Mutating a nanobody against an acylphosphatase

The target is acylphosphatase from Fundicoccus ignavus: METYQIIVKGRVQGVGYRAHIYQNASQKDLHGNVRNLSDGSVQIILQGTEEDLKKMLQIVHKKAHPFMNAQHVDTKTIPSVKEYNDFSIIY

The starting nanobody, numbered sequentially along its chain rather than by an antibody scheme: QVQLVEYGGGSVQAGGYLRLSCVASGSISSLFEIGWYRQAPGKERELVASILVVDVTKYADSVKGRFTISRDNAKNTVYLQMNSLKPEDTAVYYCAARGFRNLNRHYWGQGTQVTVSS

Predicted structure:
């Protein structure tokens, strides 16, 4: 069980990307959150297993609409300082 | 721990091609990411190309359309095909990988020199 930080750059704000992540993550029972960052990127926090990370990365790279584009994706492990029991959008 | 060994570096004229190989001591299909970085003298090490565990490839903008990364899981080998080489591609090329236990830690090869003359 690890906590992952995924930073997504590209055409990912103002195009329904957070809703795309939220809907798919909730459907797959993934835990964490998604939010826009001030530099135009999207941050995803995911707490789970290796298999959960694979599922999230598939969601991250999937295009739901033609104008939605994850151009650069960076993934890191971060300290597990809290427990996540659902998946939420942070506004 | 994984050990990585690079092969295939050398000198070529601009417009030429090279193919680099990276042989891993363990299964590359169980890694989060494996690929290639490069470092020119006086510059920071930069990502060139990588393959993630979900078969997504990444490329630096400066090499898109010219370089192709691929892998052979049975041989635990990752390849970098470098076409249309330019003098600015001159660098030491390193194979690098990350496992799932700590995504913040890279395992590095020793590096192989690529030199492109004008």
């Amino acid at each position: 069980m690890e906590t992952y930080q995924i930073i997504v750059k590209g055409r990912v704000q103002g195009v329904g990307y957070r809703a795309h992540i939220y809907q798919n993550a909730s459907q797959k029972d993934l835990h964490g959150n998604v939010r826009n960052l001030s530099d135009g990127s999207v941050q995803i926090i995911l707490q789970g297993t290796e298999e959960d990370l694979k599922k999230m990365l598939q969601i991250v790279h999937k295009k739901a609409h033609p104008f939605m584009n994850a151009q650069h994706v960076d993934t890191k492990t971060i300290p597990s300082v809290k427990e996540y029991n659902d998946f939420s959008i942070i506004y | 721990q994984v050990q990585l060994v690079e092969y295939g570096g050398g000198s070529v004229q601009a417009g030429g091609y090279l193919r680099l190989s990276c042989v891993a001591s363990g299964s590359i299909s169980s890694l989060f990411e494996i690929g290639w970085y490069r470092q020119a003298p006086g510059k920071e090490r930069e990502l060139v190309a990588s393959i993630l565990v979900v078969d997504v490839t990444k490329y630096a903008d400066s090499v898109k359309g010219r370089f192709t990364i691929s892998r052979d899981n049975a041989k635990n080998t990752v390849y970098l095909q470098m076409n249309s080489l330019k003098p600015e591609d001159t660098a030491v090329y390193y194979c690098a990988a990350r496992g799932f236990r700590n995504l913040n830690r890279h395992y590095w090869g020793q590096g192989t020199q690529v030199t492109v003359s004008s």

All structures and binding outcomes here are computed predictions, and none has been measured.

1. Q: Claim: the R98H mutant is predicted to bind better than the starting design, our first template. Agree or disagree? A: Disagree; it is predicted to bind far worse. In CDR3, R98 hydrogen-bonds to the backbone of target strand residue T75. With histidine, no reliable binding pose emerges, perhaps because the shorter side chain cannot reach that backbone.

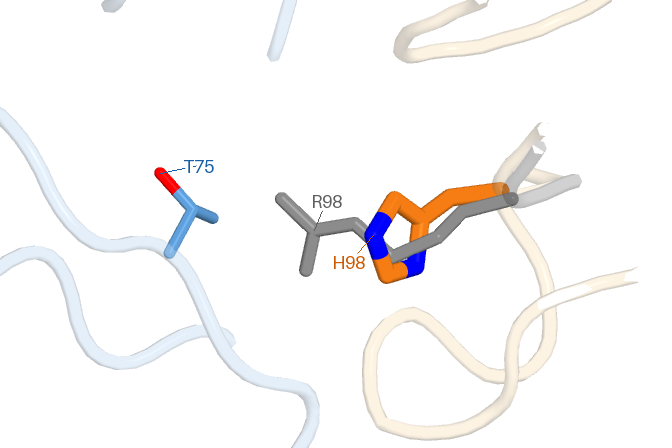
R98H beside target T75, with the old side chain gray, the new one orange and target residues blue. Each close-up shows one of several predicted models, with close polar atoms joined by dashes; some don't hold up in repeat predictions, and the text doesn't count them.

2. Q: In what direction, if any, would L103K move predicted binding? A: Sharply downward. CDR3's L103 rests against target Y4, T75 and K76, and its backbone hydrogen-bonds to target T77. The mutant cannot be placed with confidence. Lysine probably suits this packing site poorly, bringing a positive charge close to the target's K76.

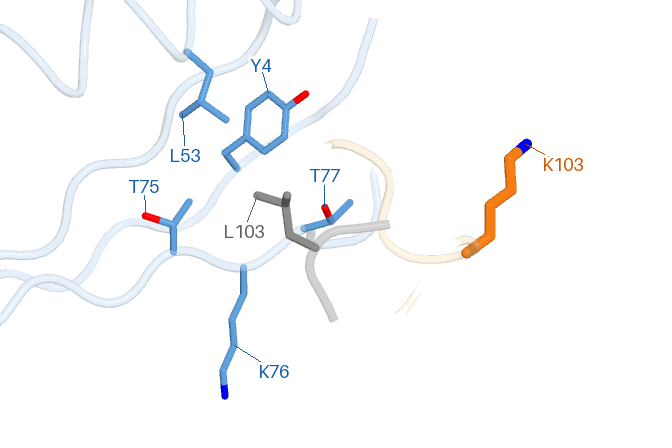
L103K laid onto the template's pose, with target Y4, L53, T75, K76 and T77.

3. Q: Is predicted binding stronger or weaker with F32Q and N104H together? A: Much weaker, with no dependable pose. F32 in CDR1 covers target L53, L57 and T75, bridging helix and strand, while N104 in CDR3 hydrogen-bonds to the target's T77 backbone. Losing the nonpolar ring or the small amide could each be responsible.

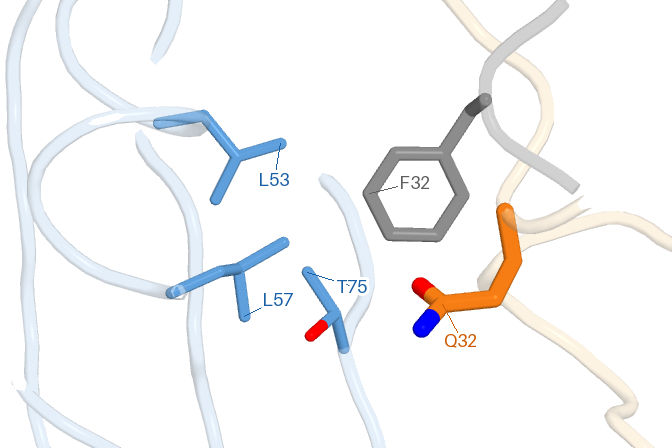
F32Q with target L53, L57 and T75.

4. Q: Claim: combining V54P, K58R and F100V improves predicted binding. Agree or disagree? A: Disagree; it falls steeply, and the pose becomes uncertain. In the template's CDR2, V54 lies against target K54, L57 and Q58, and K58 hydrogen-bonds to the target's V73 backbone. CDR3's F100 covers target E50, L53 and K54. Proline may distort the loop, arginine alters the donor geometry and valine covers less surface, but their effects cannot be separated.

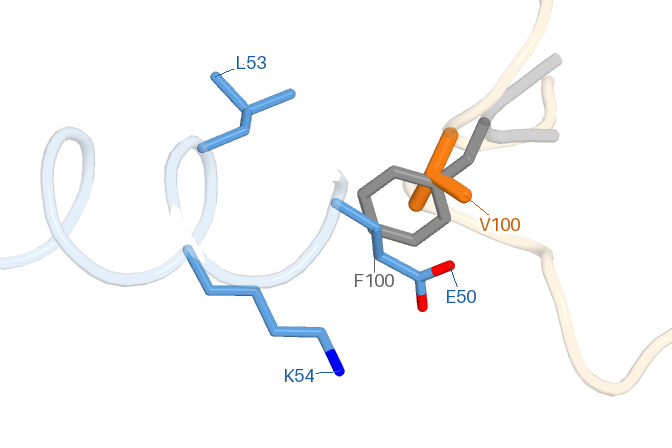
F100V laid onto the template's pose, with target E50, L53 and K54.

5. Q: Which way, if at all, would V54D with L103Q shift predicted binding? A: Far downward, leaving no trustworthy pose. Binder V54 sits on the target helix around L57, and binder L103 on the strands around Y4. Both become polar, and burying either new side chain would probably cost favorable contact with water.

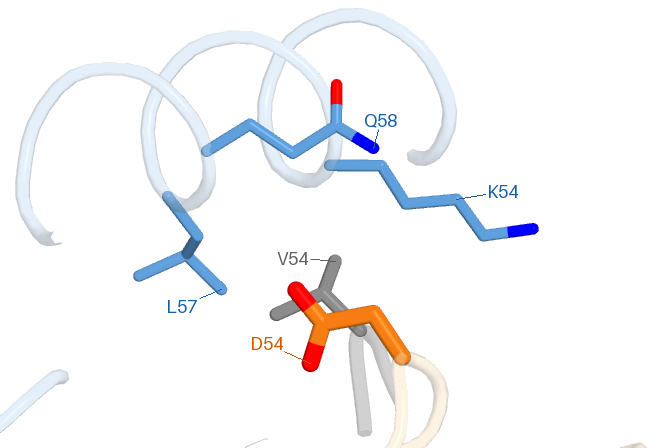
V54D laid onto the template's pose, with target K54, L57 and Q58.

6. Q: Pick the word for the N104L mutant's predicted binding: stronger or weaker? A: Weaker, by a wide margin, and no reliable pose is found. Leucine is close to asparagine in size, but its side chain cannot hydrogen-bond to the target's T77 backbone. Together with the earlier histidine mutant, this suggests a need for the amide's particular geometry.

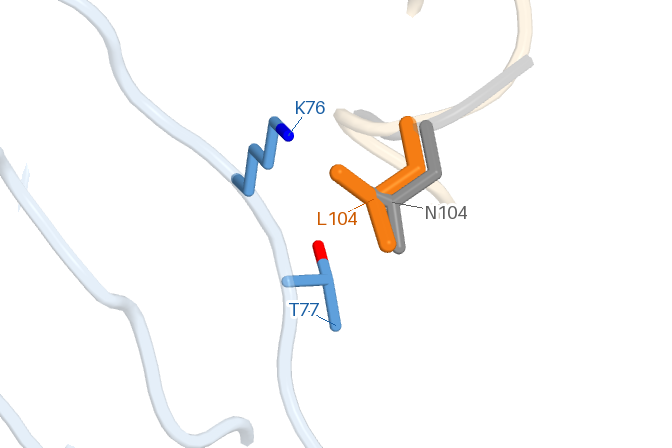
N104L laid onto the template's pose, with target K76 and T77.

7. Q: Claim: F32I is expected to bind better than the template. Agree or disagree? A: Disagree; the prediction is far worse, with no settled pose. Isoleucine is still nonpolar, so that property alone appears insufficient. Spanning target L53, L57 and T75 may take phenylalanine's broad, flat ring.

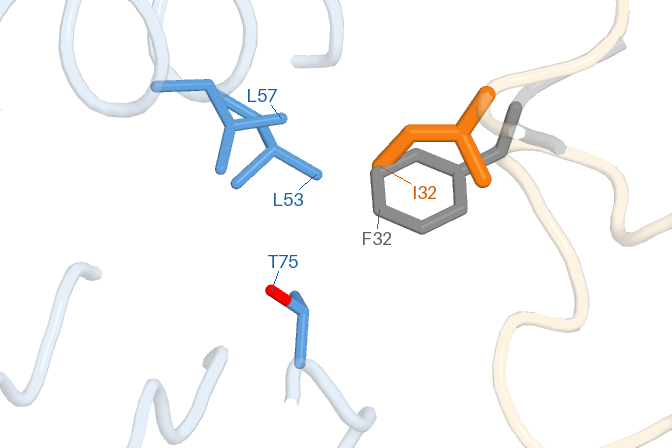
F32I with target L53, L57 and T75.

8. Q: In what direction, if any, would V54I with G99L move predicted binding? A: Sharply upward, and this mutant becomes the template. Binder I54 meets the same target residues as valine did, K54, L57 and Q58, and may fill the space more fully. CDR3 position 99 has no stable target contact before or after, though replacing glycine could stiffen the loop. Neither mutation can take sole credit.

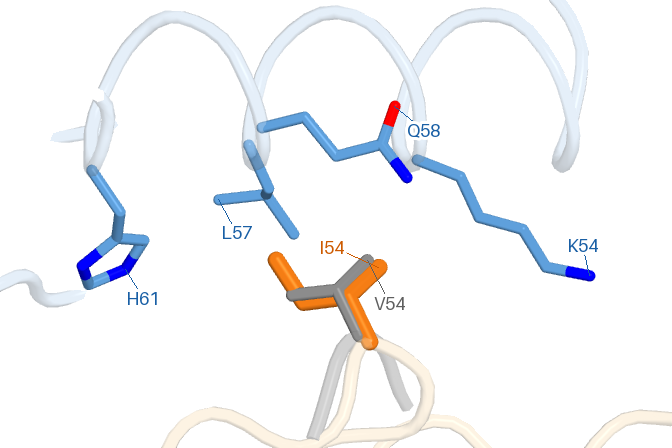
V54I with target K54, L57, Q58 and H61.

9. Q: Does I54G with V56I make predicted binding stronger or weaker? A: Weaker. Binder G54 only grazes target Q58, giving up isoleucine's packing along the helix. Also in CDR2, I56 keeps valine's contact with target H61 and reaches L57 as well. That apparently does not make up for the missing side chain.

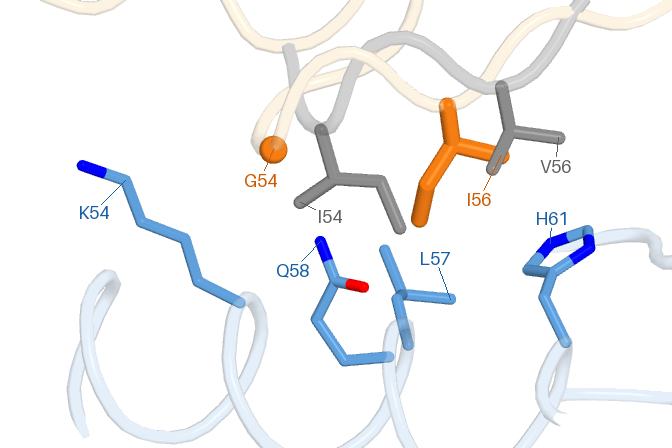
I54G and V56I with target K54, L57, Q58 and H61.

10. Q: Claim: V56I alone improves predicted binding. Agree or disagree? A: Disagree; it is about equal, so the template stays. Valine and isoleucine both lean on target H61, and the extra carbon finds no new partner. This points to I54G as the cause of the previous loss.

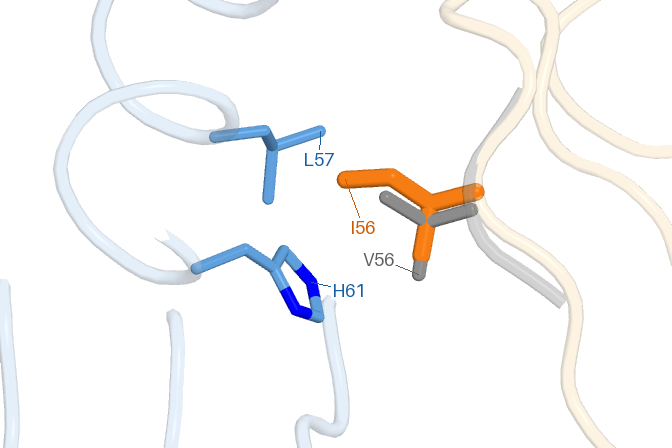
V56I with target L57 and H61.

11. Q: Where, if anywhere, would L52N take predicted binding? A: Upward, making this the new template. CDR2's L52 only brushes target L57, and N52 has no lasting target contact. The contacts do not explain the gain, though an effect on loop shape is possible.

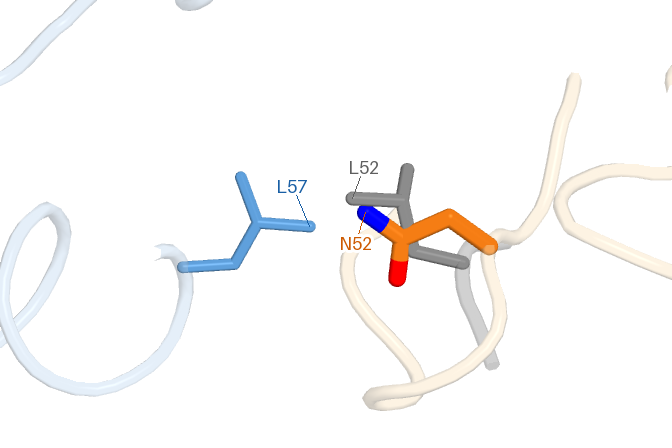
L52N with target L57.

12. Q: With N52 now in the template, is the V56I mutant's predicted binding stronger or weaker? A: Neither; it is about equal, and the mutation is not kept. Both side chains again rest on target H61, which seems to accept either branched, nonpolar partner.

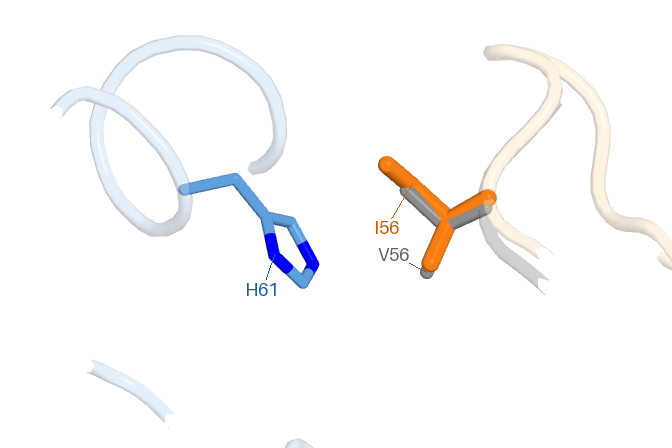
V56I with target H61.

13. Q: Claim: the S30R, V56I and N102D mutant is predicted to beat the template. Agree or disagree? A: Disagree; they are about level, and the template stands. In CDR1, S30 scarcely reaches target E50, whereas R30 lies against it and forms a salt bridge. Binder I56 stays on target H61, and CDR3 position 102 only skims target T77 with either residue. The salt bridge may gain little because water competes for both charges.

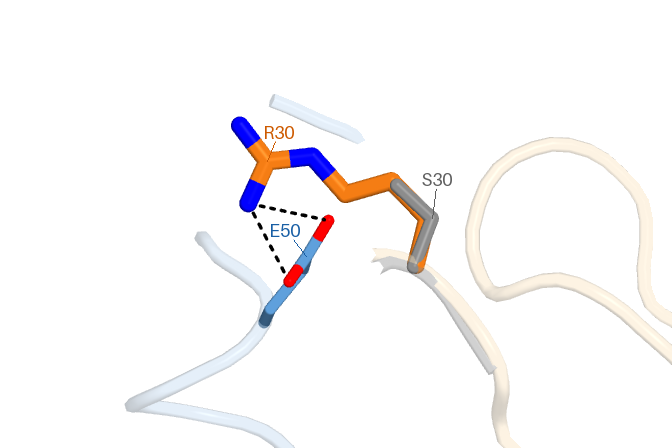
S30R with target E50.

14. Q: In what direction, if any, would S30L, V53A and L103Q move predicted binding? A: Steeply downward. Binder position 30 loses its faint touch on target E50, and CDR2's A53 gives up valine's packing against target K54. Binder Q103 merely grazes target L53, losing leucine's contacts with Y4, T75 and K76 and the backbone bond to T77. Binder F32 also leaves target T75. Position 103 is a likely contributor, as with the earlier polar replacements, but is not isolated here.

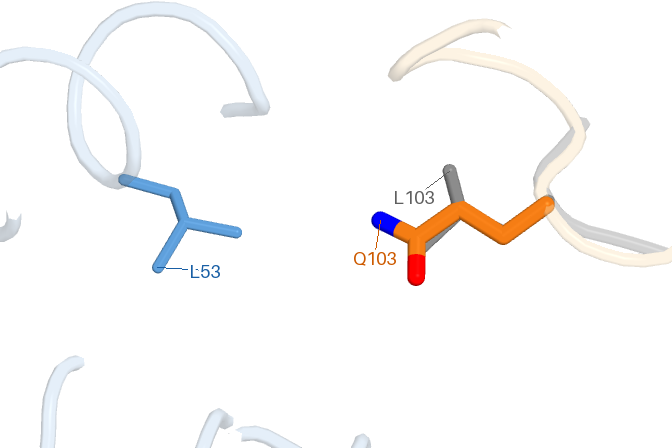
L103Q with target L53, with the old binder laid onto the new pose.

15. Q: Stronger or weaker: what is predicted for V56F, F100W and N102R together? A: Much weaker. In this template, F100 covers target E50, L53 and K54, and its backbone hydrogen-bonds to target Y4. W100 touches and hydrogen-bonds to E50 but loses the rest, suggesting that the larger ring fits poorly. Binder F56 still meets target H61 and R102 remains marginal at target T77, though either could share the blame.

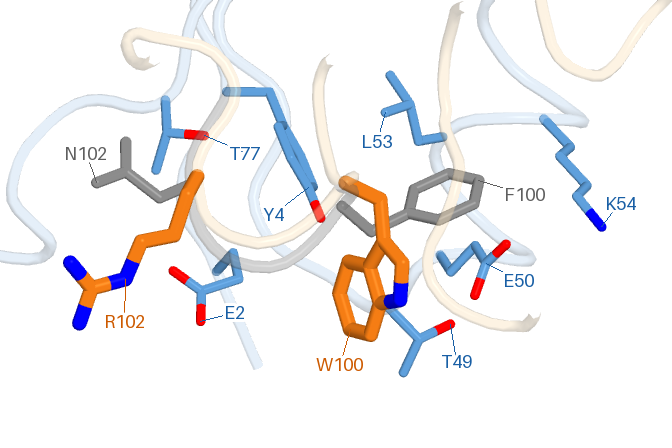
F100W and N102R with target residues including Y4, E50, L53, K54 and T77.

16. Q: Claim: V53I, F100N and N102Q together raise predicted binding. Agree or disagree? A: Disagree; it drops greatly, and no convincing pose remains. Binder V53 against target K54 and N102 at the edge of target T77 each grow by a carbon. Replacing F100 with a small polar residue is the most drastic change and plausibly uncovers target L53, though it is not tested alone.

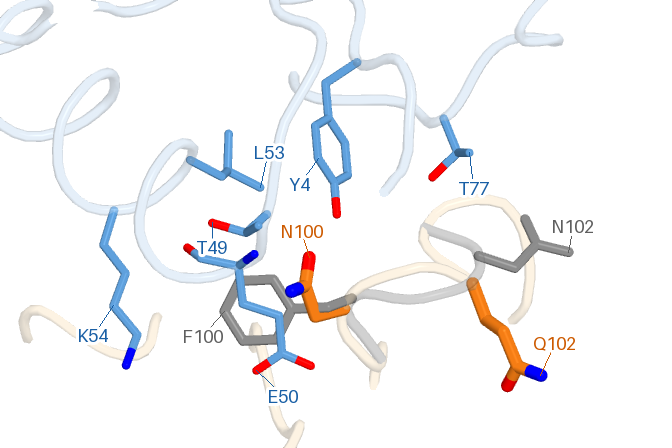
F100N and N102Q laid onto the template's pose, with target residues including Y4, E50, L53, K54 and T77.

17. Q: Which way, if at all, would L31I, V56I and N102D move predicted binding? A: Upward, and all three are kept. CDR1 position 31 has no steady target contact either way, and binder I56 stays on target H61. Binder D102 now hydrogen-bonds to target T77, against which L103 also settles and to which N104 adds a hydrogen bond, while F100 loses target K54. A closer fit around T77 may explain the gain. V56I and N102D brought none alongside S30R, so L31I may help indirectly, but no mutant isolates it.

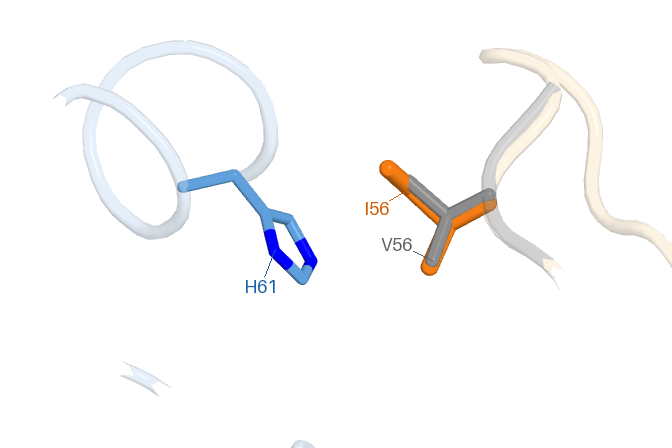
V56I with target H61.

The best design overall carries L31I, L52N, V54I, V56I, G99L and N102D. It has a confidently modelled interface and is predicted to bind far better than the start.

Its sequence: QVQLVEYGGGSVQAGGYLRLSCVASGSISSIFEIGWYRQAPGKERELVASINVIDITKYADSVKGRFTISRDNAKNTVYLQMNSLKPEDTAVYYCAARLFRDLNRHYWGQGTQVTVSS

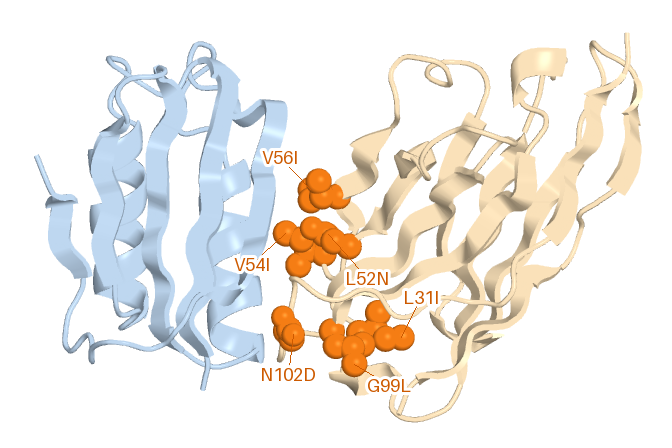
The final complex, with the target pale blue, the binder pale orange and side chains that differ from the start as orange spheres.

What does this target want? The predictions favor nonpolar cover over its helix and the neighboring strands. On the binder, that means phenylalanine at 32 over target L53, L57 and T75, and at 100 over target E50 and L53. It also means leucine at 103 against target Y4 and T75 through T77. Branched side chains suit the rest of the helix: binder V53 on target K54, I54 on K54, L57 and Q58, and valine or isoleucine at 56 on H61.

Along the target's strands, the predictions favor hydrogen bonds. Binder K58, R98 and N104 reach the backbone of target V73, T75 and T77, respectively. Binder D102 also bonds to T77, and the backbones of binder F100 and L103 engage target Y4 and T77. Binder I31, N52 and L99 accompany predicted gains without steady target contacts.

The predictions argue against replacing binder F32, R98 or N104, or putting lysine at 103. With less certainty, since these changes come in combinations, they also disfavor glutamine at 103, glycine, proline or aspartate at 54, and smaller or larger residues at 100. A new salt bridge to target E50 brings no evident benefit in the one combination that tests it.